A protein surface that mixes exposed hydrocarbon with acidic side chains poses a chemical problem. A binder must cover the nonpolar parts while supplying new partners for any polar groups it takes away from water. The bacterial protein YedF, a sulfurtransferase-like protein of selenium metabolism, presents such a surface, and the binder considered here is a 120-residue nanobody.

Target sequence: MVMCGTDSLGSGDRELGGKLMTSFLRTLEEMGEELWQLVFVNSGVKLAIETSEVLDDLKRLERNGTTILVCGTCLTHFELLEKKQVGVTTNMLDIVTAMQLADKVINV

Starting nanobody: QVQLQESGGGLVQAGGSLRLSCAASGSTSSIEYMGWYRQAPGKEREQVAGITSDGTPLYADSVKGRFTISRDNDTVYLQMNSLKPEDTAVYYCAAYARNSERRRGYIIYWGQGTQVTVSS

This is the structural model for those sequences.
């Protein structure tokens, strides 16, 4: 399971962090069936909306069998609930359940 | 390889109680977690409660103190007290099972759903 807590990989330069997140998500496609779940919380939910630079990458991941979970409370906070274009909108209990059942949690 | 059968839904007045049951059959030894989800018309499906194979319960904030999940072997119960009209939904049982043939985490099996209607 991979959890993205922001739309930027790492803290510091926002522009570089955005480019790194794009590169990271594209590289995740190489995991194939090993990546069963990808979770977006906080500002990370912005990666799953209609204007996202990585939307096509996320759609390919989902098509190839990765379950993508998007925090519903977070989407509502940013007024993006109607703009999500990939993944399943879910609640925190479902996210915590997924974390407890995962063999490994990678938080970025 | 896992089949789930829900029962116990129905119509109840606000403030009332219902008890849902979910019986699992088939390859039940692979089940690590069972949960109750609900979906109201026009809303997203949400988990309201779940229980691990060792009996540890989890609850959504919206139902804490009103709902109690319990497990007896391969049967899971959801005791729903102090029901509100906003609890009206189709309730689904879910079972999380390990797939020993693949390294994809787990498979989720779903029941057919049972309607719960809370009138004001």

Numbering runs sequentially along each chain and follows no antibody scheme. All structures, and all gains, losses and neutral effects, are estimated by computation rather than measured.

On the target, L93, D94, V96, T97, Q100 and L101 are helical, while nearby loops carry E33, E34, L35, W36 and D103. In the starting model, the binder's Y33, Q47 and L58 lie against the helix, and its Y37, Q47 and Y96 hydrogen-bond to target D94. From CDR3, R98 pairs with target D103, and Y106 covers target W36 and L101. Each variant is compared with the parent sequence, meaning the best design up to that point, and every mutation is in the binder.

The first variant changes R to F at position 103, in CDR3. Engagement of the target is predicted to persist essentially unchanged. The arginine only grazes target E33, and the phenylalanine finds no lasting partner, so little appears to be at stake in this exchange. The parent sequence stays as it is.

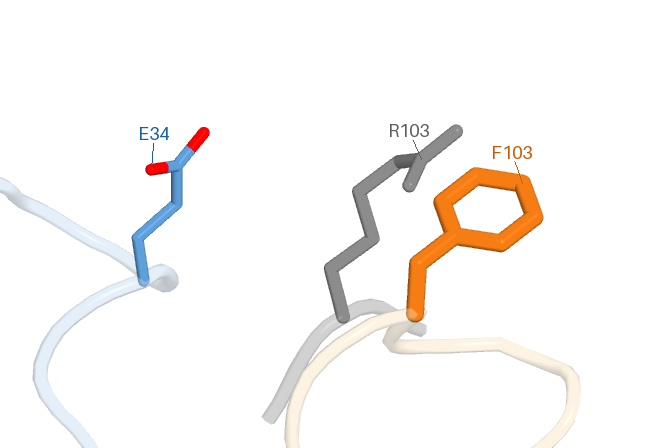
R to F at position 103 near target E34, with the old side chain gray, the new one orange and the target blue. Dashes in these pictures mark polar contacts in a single prediction; the discussion ignores those that don't recur across predictions.

Mutation of Y to R at position 106, also in CDR3, is likely to be beneficial for binding. Arginine preserves the tyrosine's contacts with target W36 and L101, and adds a hydrogen bond to the L101 backbone and a salt bridge to target D103. A hydrocarbon stem with a charged tip plausibly suits this boundary between nonpolar and acidic surface. R106 enters the parent sequence.

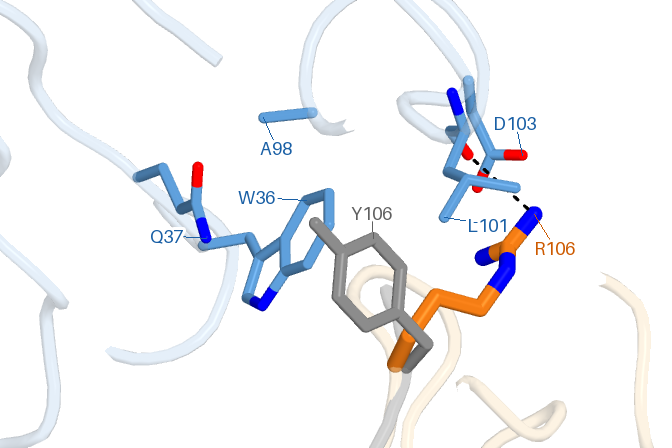
Y to R at position 106, with target W36, L101 and D103.

Changing T to V at position 52, in CDR2, is expected to strengthen the complex. Threonine makes no persistent contact, whereas valine rests against target Q100 and L101. The two are similar in shape, so replacing a hydroxyl with a methyl group probably improves the nonpolar fit. Elsewhere, binder R102 gains a hydrogen bond to the backbone of target L35, and binder Y33 loses its bond to target T97. V52 is carried forward.

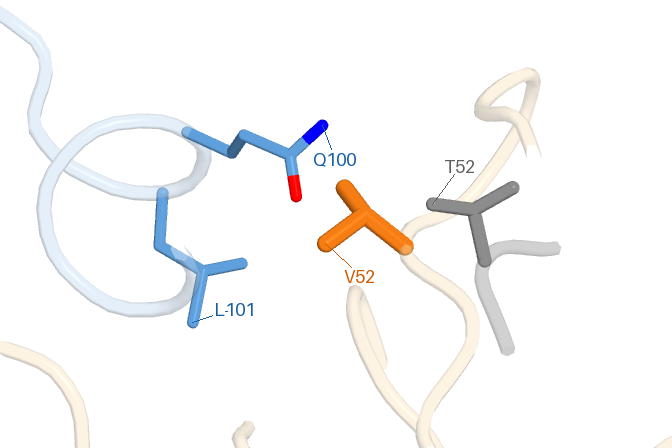
T to V at position 52, with target Q100 and L101.

The predicted outcome of L to M at position 58, in CDR2, is a complex of about the same stability. Leucine touches target L93, and the longer, more flexible methionine also reaches V96, T97 and Q100. Touching more of the helix does not necessarily mean fitting it better, and L58 stays.

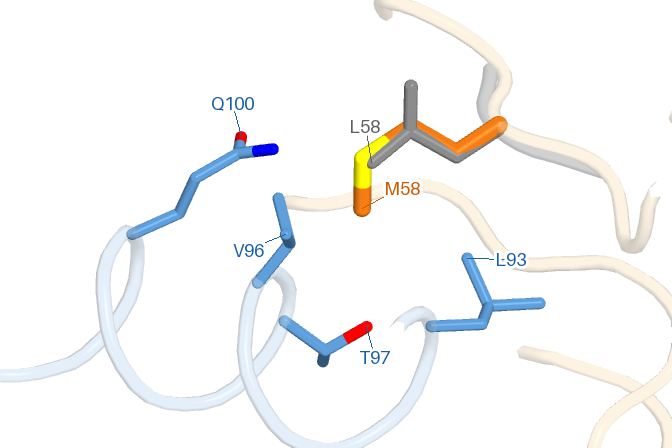
L to M at position 58, with target L93, V96, T97 and Q100.

With Y to F at position 96, in CDR3, modelled engagement of the target wanes sharply. The tyrosine lies against target W36 and L101, but the variant cannot be placed on the target with confidence. Only a hydroxyl has been removed. That group bonds to target D94 in the starting model and may still have a polar role, although the present contacts do not explain so large a loss. Y96 is retained.

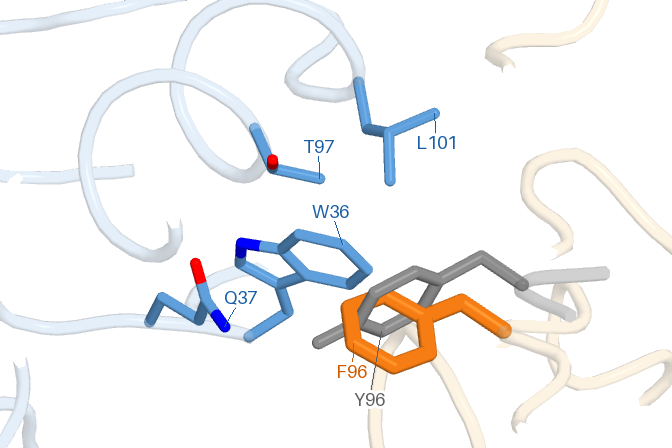
Y to F at position 96, with target W36, Q37, T97 and L101.

Reverting R to Y at position 106, now in the presence of V52, is likely to be highly detrimental to binding. Tyrosine contacts target W36 and L101 and keeps the hydrogen bond to the L101 backbone, but it cannot form the salt bridge to target D103. Binder V52 also loses target Q100, and binder R102 loses target E33 and L35. In this background, the link to D103 may help seat the whole loop. The parent sequence keeps R106.

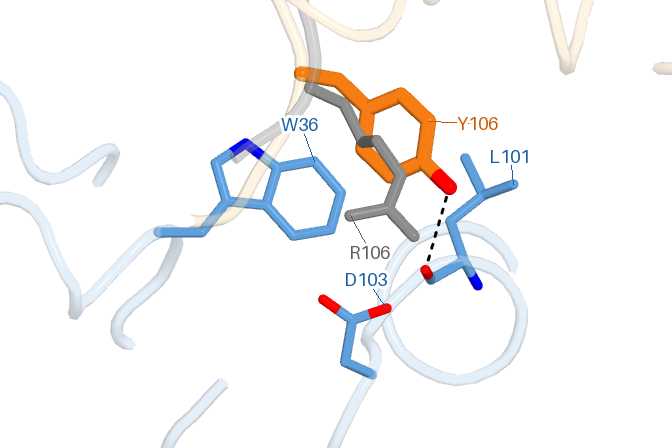
R to Y at position 106, with target W36, L101 and D103.

Together, Y to D at position 96, E to P at position 101 and R to N at position 104 are expected to weaken the complex greatly. No reliable binding geometry emerges. Binder E101 only brushes target E33, and removing R104 from beside the like charge of target K104 might seem harmless. However, aspartate puts a charge where a ring met target W36 and L101, and proline constrains the backbone. These effects cannot be separated, and none of the mutations is kept.

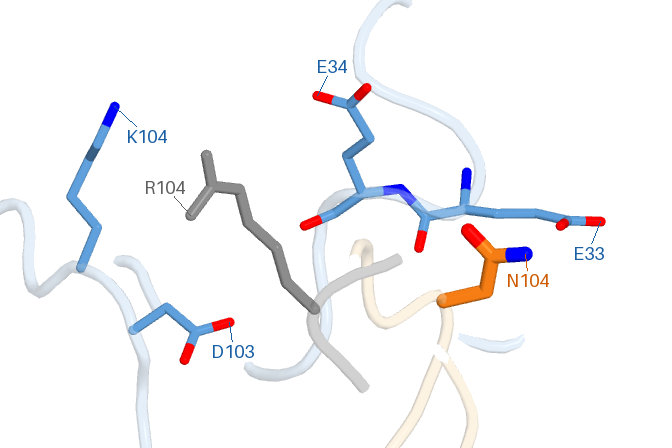
R to N at position 104, laid onto the parent's pose, with target E33, E34, D103 and K104.

Combining G to D at position 105 with R to E at position 106 is predicted to destabilize the complex severely. The model no longer settles on a trustworthy arrangement. In the parent sequence, G105 skims target W36 and R106 pairs with target D103. Two new carboxylates would face an already acidic region, so repulsion is a reasonable explanation, though neither can be blamed alone. Both are discarded.

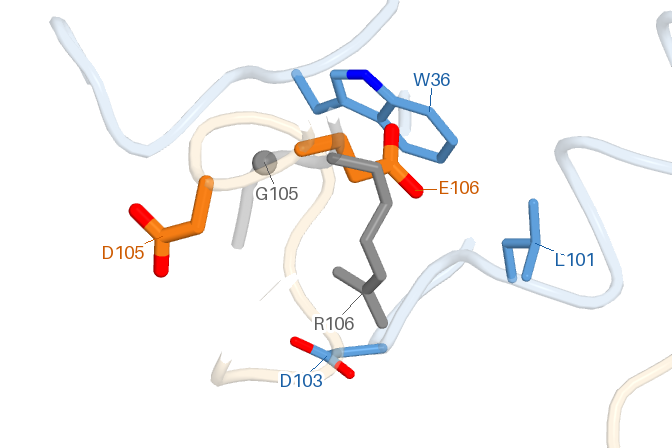
G to D at position 105 and R to E at position 106, laid onto the parent's pose, with target W36, L101 and D103.

For Y to M at position 33, in CDR1, computed engagement falls steeply. Methionine touches the same target residues as tyrosine, T97 and L101. Around it, however, binder Q47 loses its hydrogen bond to target D94, V52 loses target Q100, and R102 loses the target L35 backbone. The rigid ring may support the neighboring interactions in a way that a flexible chain cannot. Y33 remains.

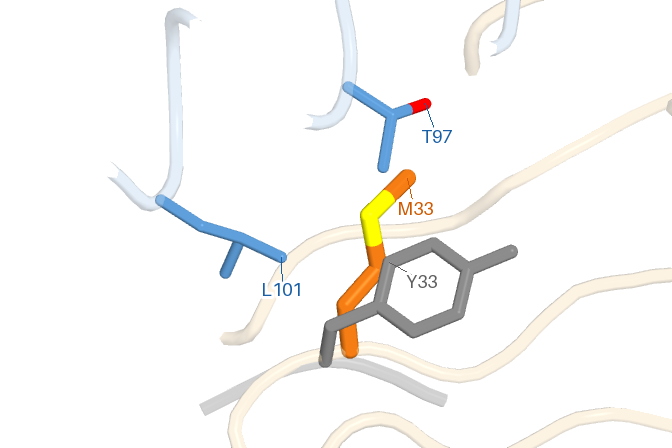
Y to M at position 33, with target T97 and L101.

Mutation of G to Y at position 105 is likely to be neutral for binding. Where glycine hardly reaches target W36, tyrosine spreads over target E33, L35, W36 and G65 and hydrogen-bonds to the L35 backbone. Meanwhile, binder R102 gives up its own bond to that backbone and pairs with target E33, and binder R103 loses a salt bridge to target E34. Gains and losses appear to cancel, and the parent sequence is unchanged.

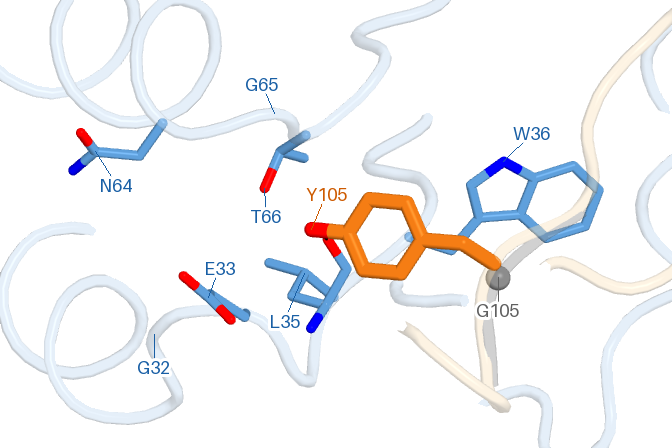
G to Y at position 105, with target E33, L35, W36 and G65.

Changing Y to L at position 96 is expected to weaken the complex drastically. The tyrosine's fit against target W36 and L101 gives way to an uncertain placement of the whole binder. Since leucine and phenylalanine both fare badly, nonpolar character alone seems insufficient here. The tyrosine stays.

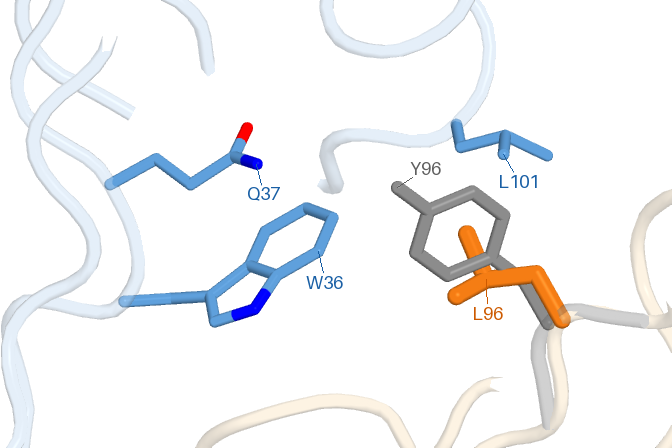
Y to L at position 96, with target W36, Q37 and L101.

The predicted outcome of R to H at position 102 with G to V at position 105 is a more stable complex. Arginine bonds to the backbone of target E33, L35 and G65, whereas histidine lies against E33 and E34 and hydrogen-bonds to both. Valine adds contact with target E34 and W36, and the backbone of binder R106 now bonds to W36. The pair may let CDR3 sit more snugly against the target loop, despite the loss of binder R103's salt bridge to E34. The credit is shared, and both mutations are carried forward.

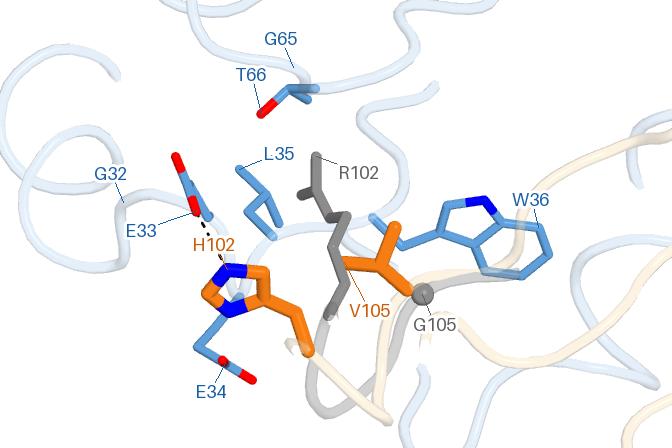
R to H at position 102 and G to V at position 105, with target E33, E34, L35 and W36.

When Y to F at position 96 accompanies R to G at position 104 and V to A at position 105, predicted engagement drops markedly. No dependable model of the complex results. Glycine removes the like charge near target K104, while alanine shortens the side chain that met target E34 and W36. F96 is already damaging on its own in an earlier background, so this result says little about the other two mutations. None is adopted.

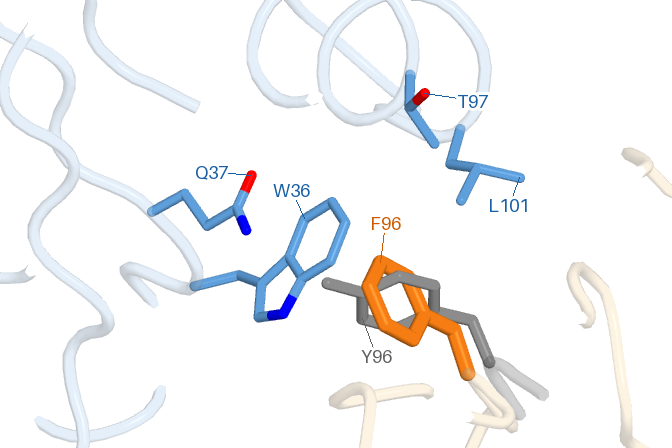
Y to F at position 96, with target W36, Q37, T97 and L101.

The combination of R to H at position 104, R to Y at position 106 and I to L at position 108 is likely to benefit binding. Histidine replaces a positive charge near target K104 with a ring that touches and hydrogen-bonds to target D103. Tyrosine gives up the salt bridge to D103, but covers target W36 and L101 and preserves the hydrogen bonds to both. Neither residue at position 108 makes lasting contact, and binder Y37 regains a bond to target D94.

Y106 is costly in the earlier background, so context matters. One reading is that H104 takes over as a partner for D103, freeing position 106 to cover nonpolar surface, although no variant isolates this effect. All three mutations enter the parent sequence.

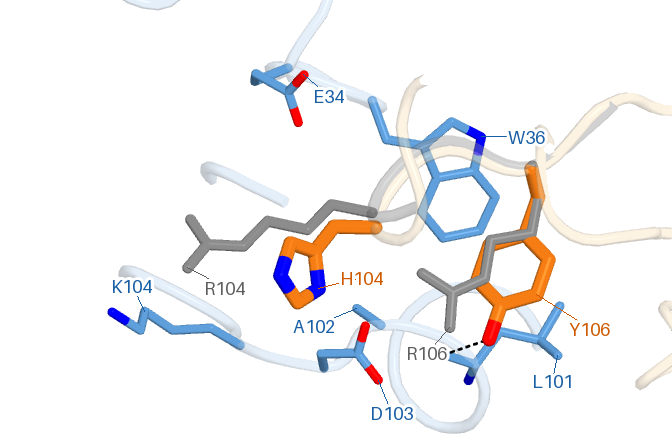
R to H at position 104 and R to Y at position 106, with target W36, L101, D103 and K104.

Introducing D to G at position 54, H to Y at position 104 and V to G at position 105 is expected to weaken the complex substantially. Position 54 stays clear of the target in both forms. Y104 lies against target E33 and E34 instead of bonding to D103, and glycine surrenders most of the valine's contact. Binder H102 also loses target E34, and the Y106 backbone loses its bond to target W36. The CDR3 contacts seem to depend on one another, and the variant is set aside.

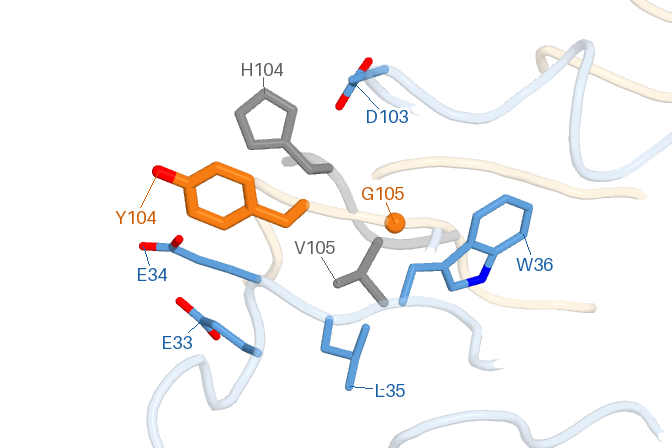
H to Y at position 104 and V to G at position 105, with target E33, E34, W36 and D103.

Mutation of L to S at position 58 is computed to destabilize the complex. Leucine covers target L93, whereas the small, polar serine scarcely reaches L93 or T97. Given that methionine is tolerated, the position appears to need nonpolar bulk more than one exact shape. L58 is kept.

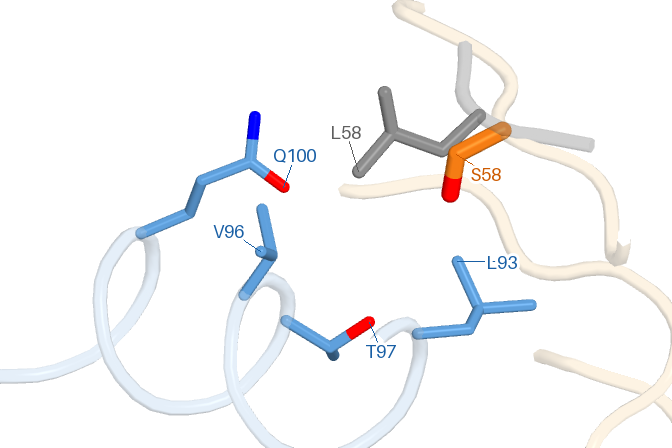
L to S at position 58, with target L93, V96, T97 and Q100.

With H to N at position 102, modelled engagement declines. Histidine both touches and bonds to target E33 and E34, while asparagine manages only a hydrogen bond to the E33 backbone. Binder H104 also loosens against target D103, and the Y106 backbone bond to target W36 disappears. The imidazole ring probably supplies a surface that the smaller amide lacks, so H102 stays.

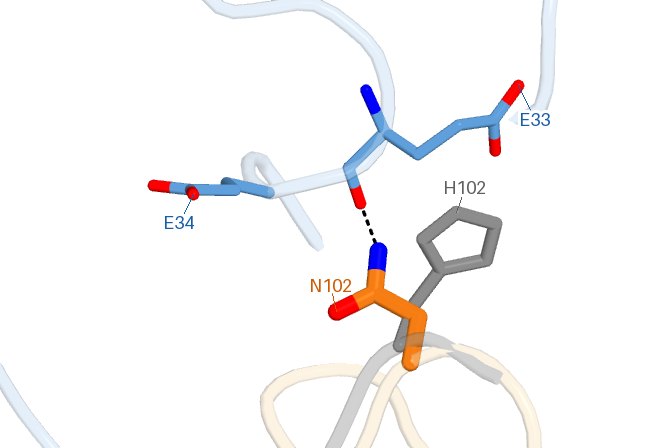
H to N at position 102, with target E33 and E34.

Pairing T to S at position 56 with Y to R at position 96 is likely to be very detrimental to binding. Serine loses only a glancing contact with target Q100. Arginine still meets target L101 but no longer W36, and binder H102 and H104 lose contact surface with target E34 and D103, respectively. The other results at position 96 make arginine the likelier cause, though it is not tested alone. Neither mutation is kept.

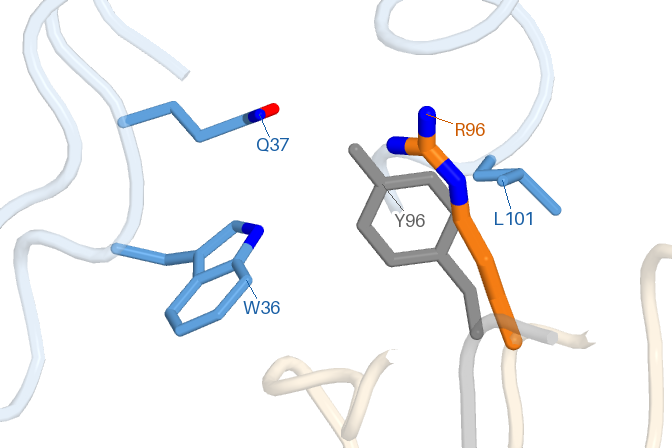
Y to R at position 96, with target W36, Q37 and L101.

Changing V to Y at position 52 is expected to weaken the complex. Tyrosine maintains contact with target Q100 and L101 and adds a hydrogen bond to the backbone of target T97, but binder Y37 loses its bond to target D94. The larger ring may shift the binder along the helix, at a cost that its new bond does not repay. V52 remains.

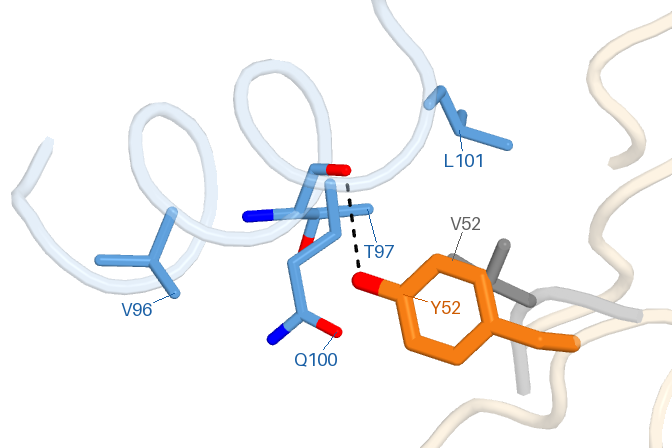
V to Y at position 52, with target V96, T97, Q100 and L101.

The best design overall carries V52, H102, H104, V105 and L108, with position 106 returned to its original tyrosine. It is predicted to bind far better than the starting nanobody, and its interface is modelled with confidence.

Final nanobody: QVQLQESGGGLVQAGGSLRLSCAASGSTSSIEYMGWYRQAPGKEREQVAGIVSDGTPLYADSVKGRFTISRDNDTVYLQMNSLKPEDTAVYYCAAYARNSEHRHVYILYWGQGTQVTVSS

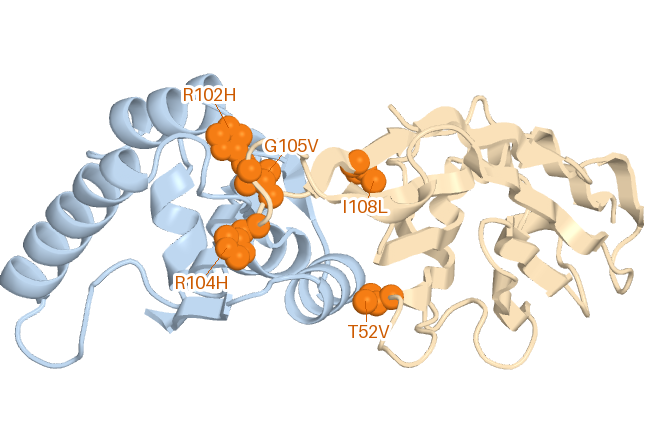
The final complex, with the target pale blue, the binder pale orange and the side chains that differ from the start as orange spheres.

The predictions favor a binder that covers target W36 and L101 with aromatic side chains and meets the surrounding acids with hydrogen-bond donors. Binder Y96 appears especially important, since every variant that replaces it fares far worse, and Y33 is strongly preferred to methionine. Along the target helix, the models favor a compact nonpolar residue at position 52 and leucine or methionine at position 58, while framework residues Y37 and Q47 supply hydrogen bonds to target D94.

In CDR3, the favored arrangement places H102 against target E33 and E34, V105 against E34 and W36, and Y106 over W36 and L101. Target D103 seems to want a partner in addition to binder R98, supplied by either R106 or H104. The predictions argue against acidic residues at positions 105 and 106 together, a small polar residue at position 58, asparagine at position 102 and a bulky ring at position 52. Extra contacts appear worthwhile only when they leave the neighboring interactions well supported.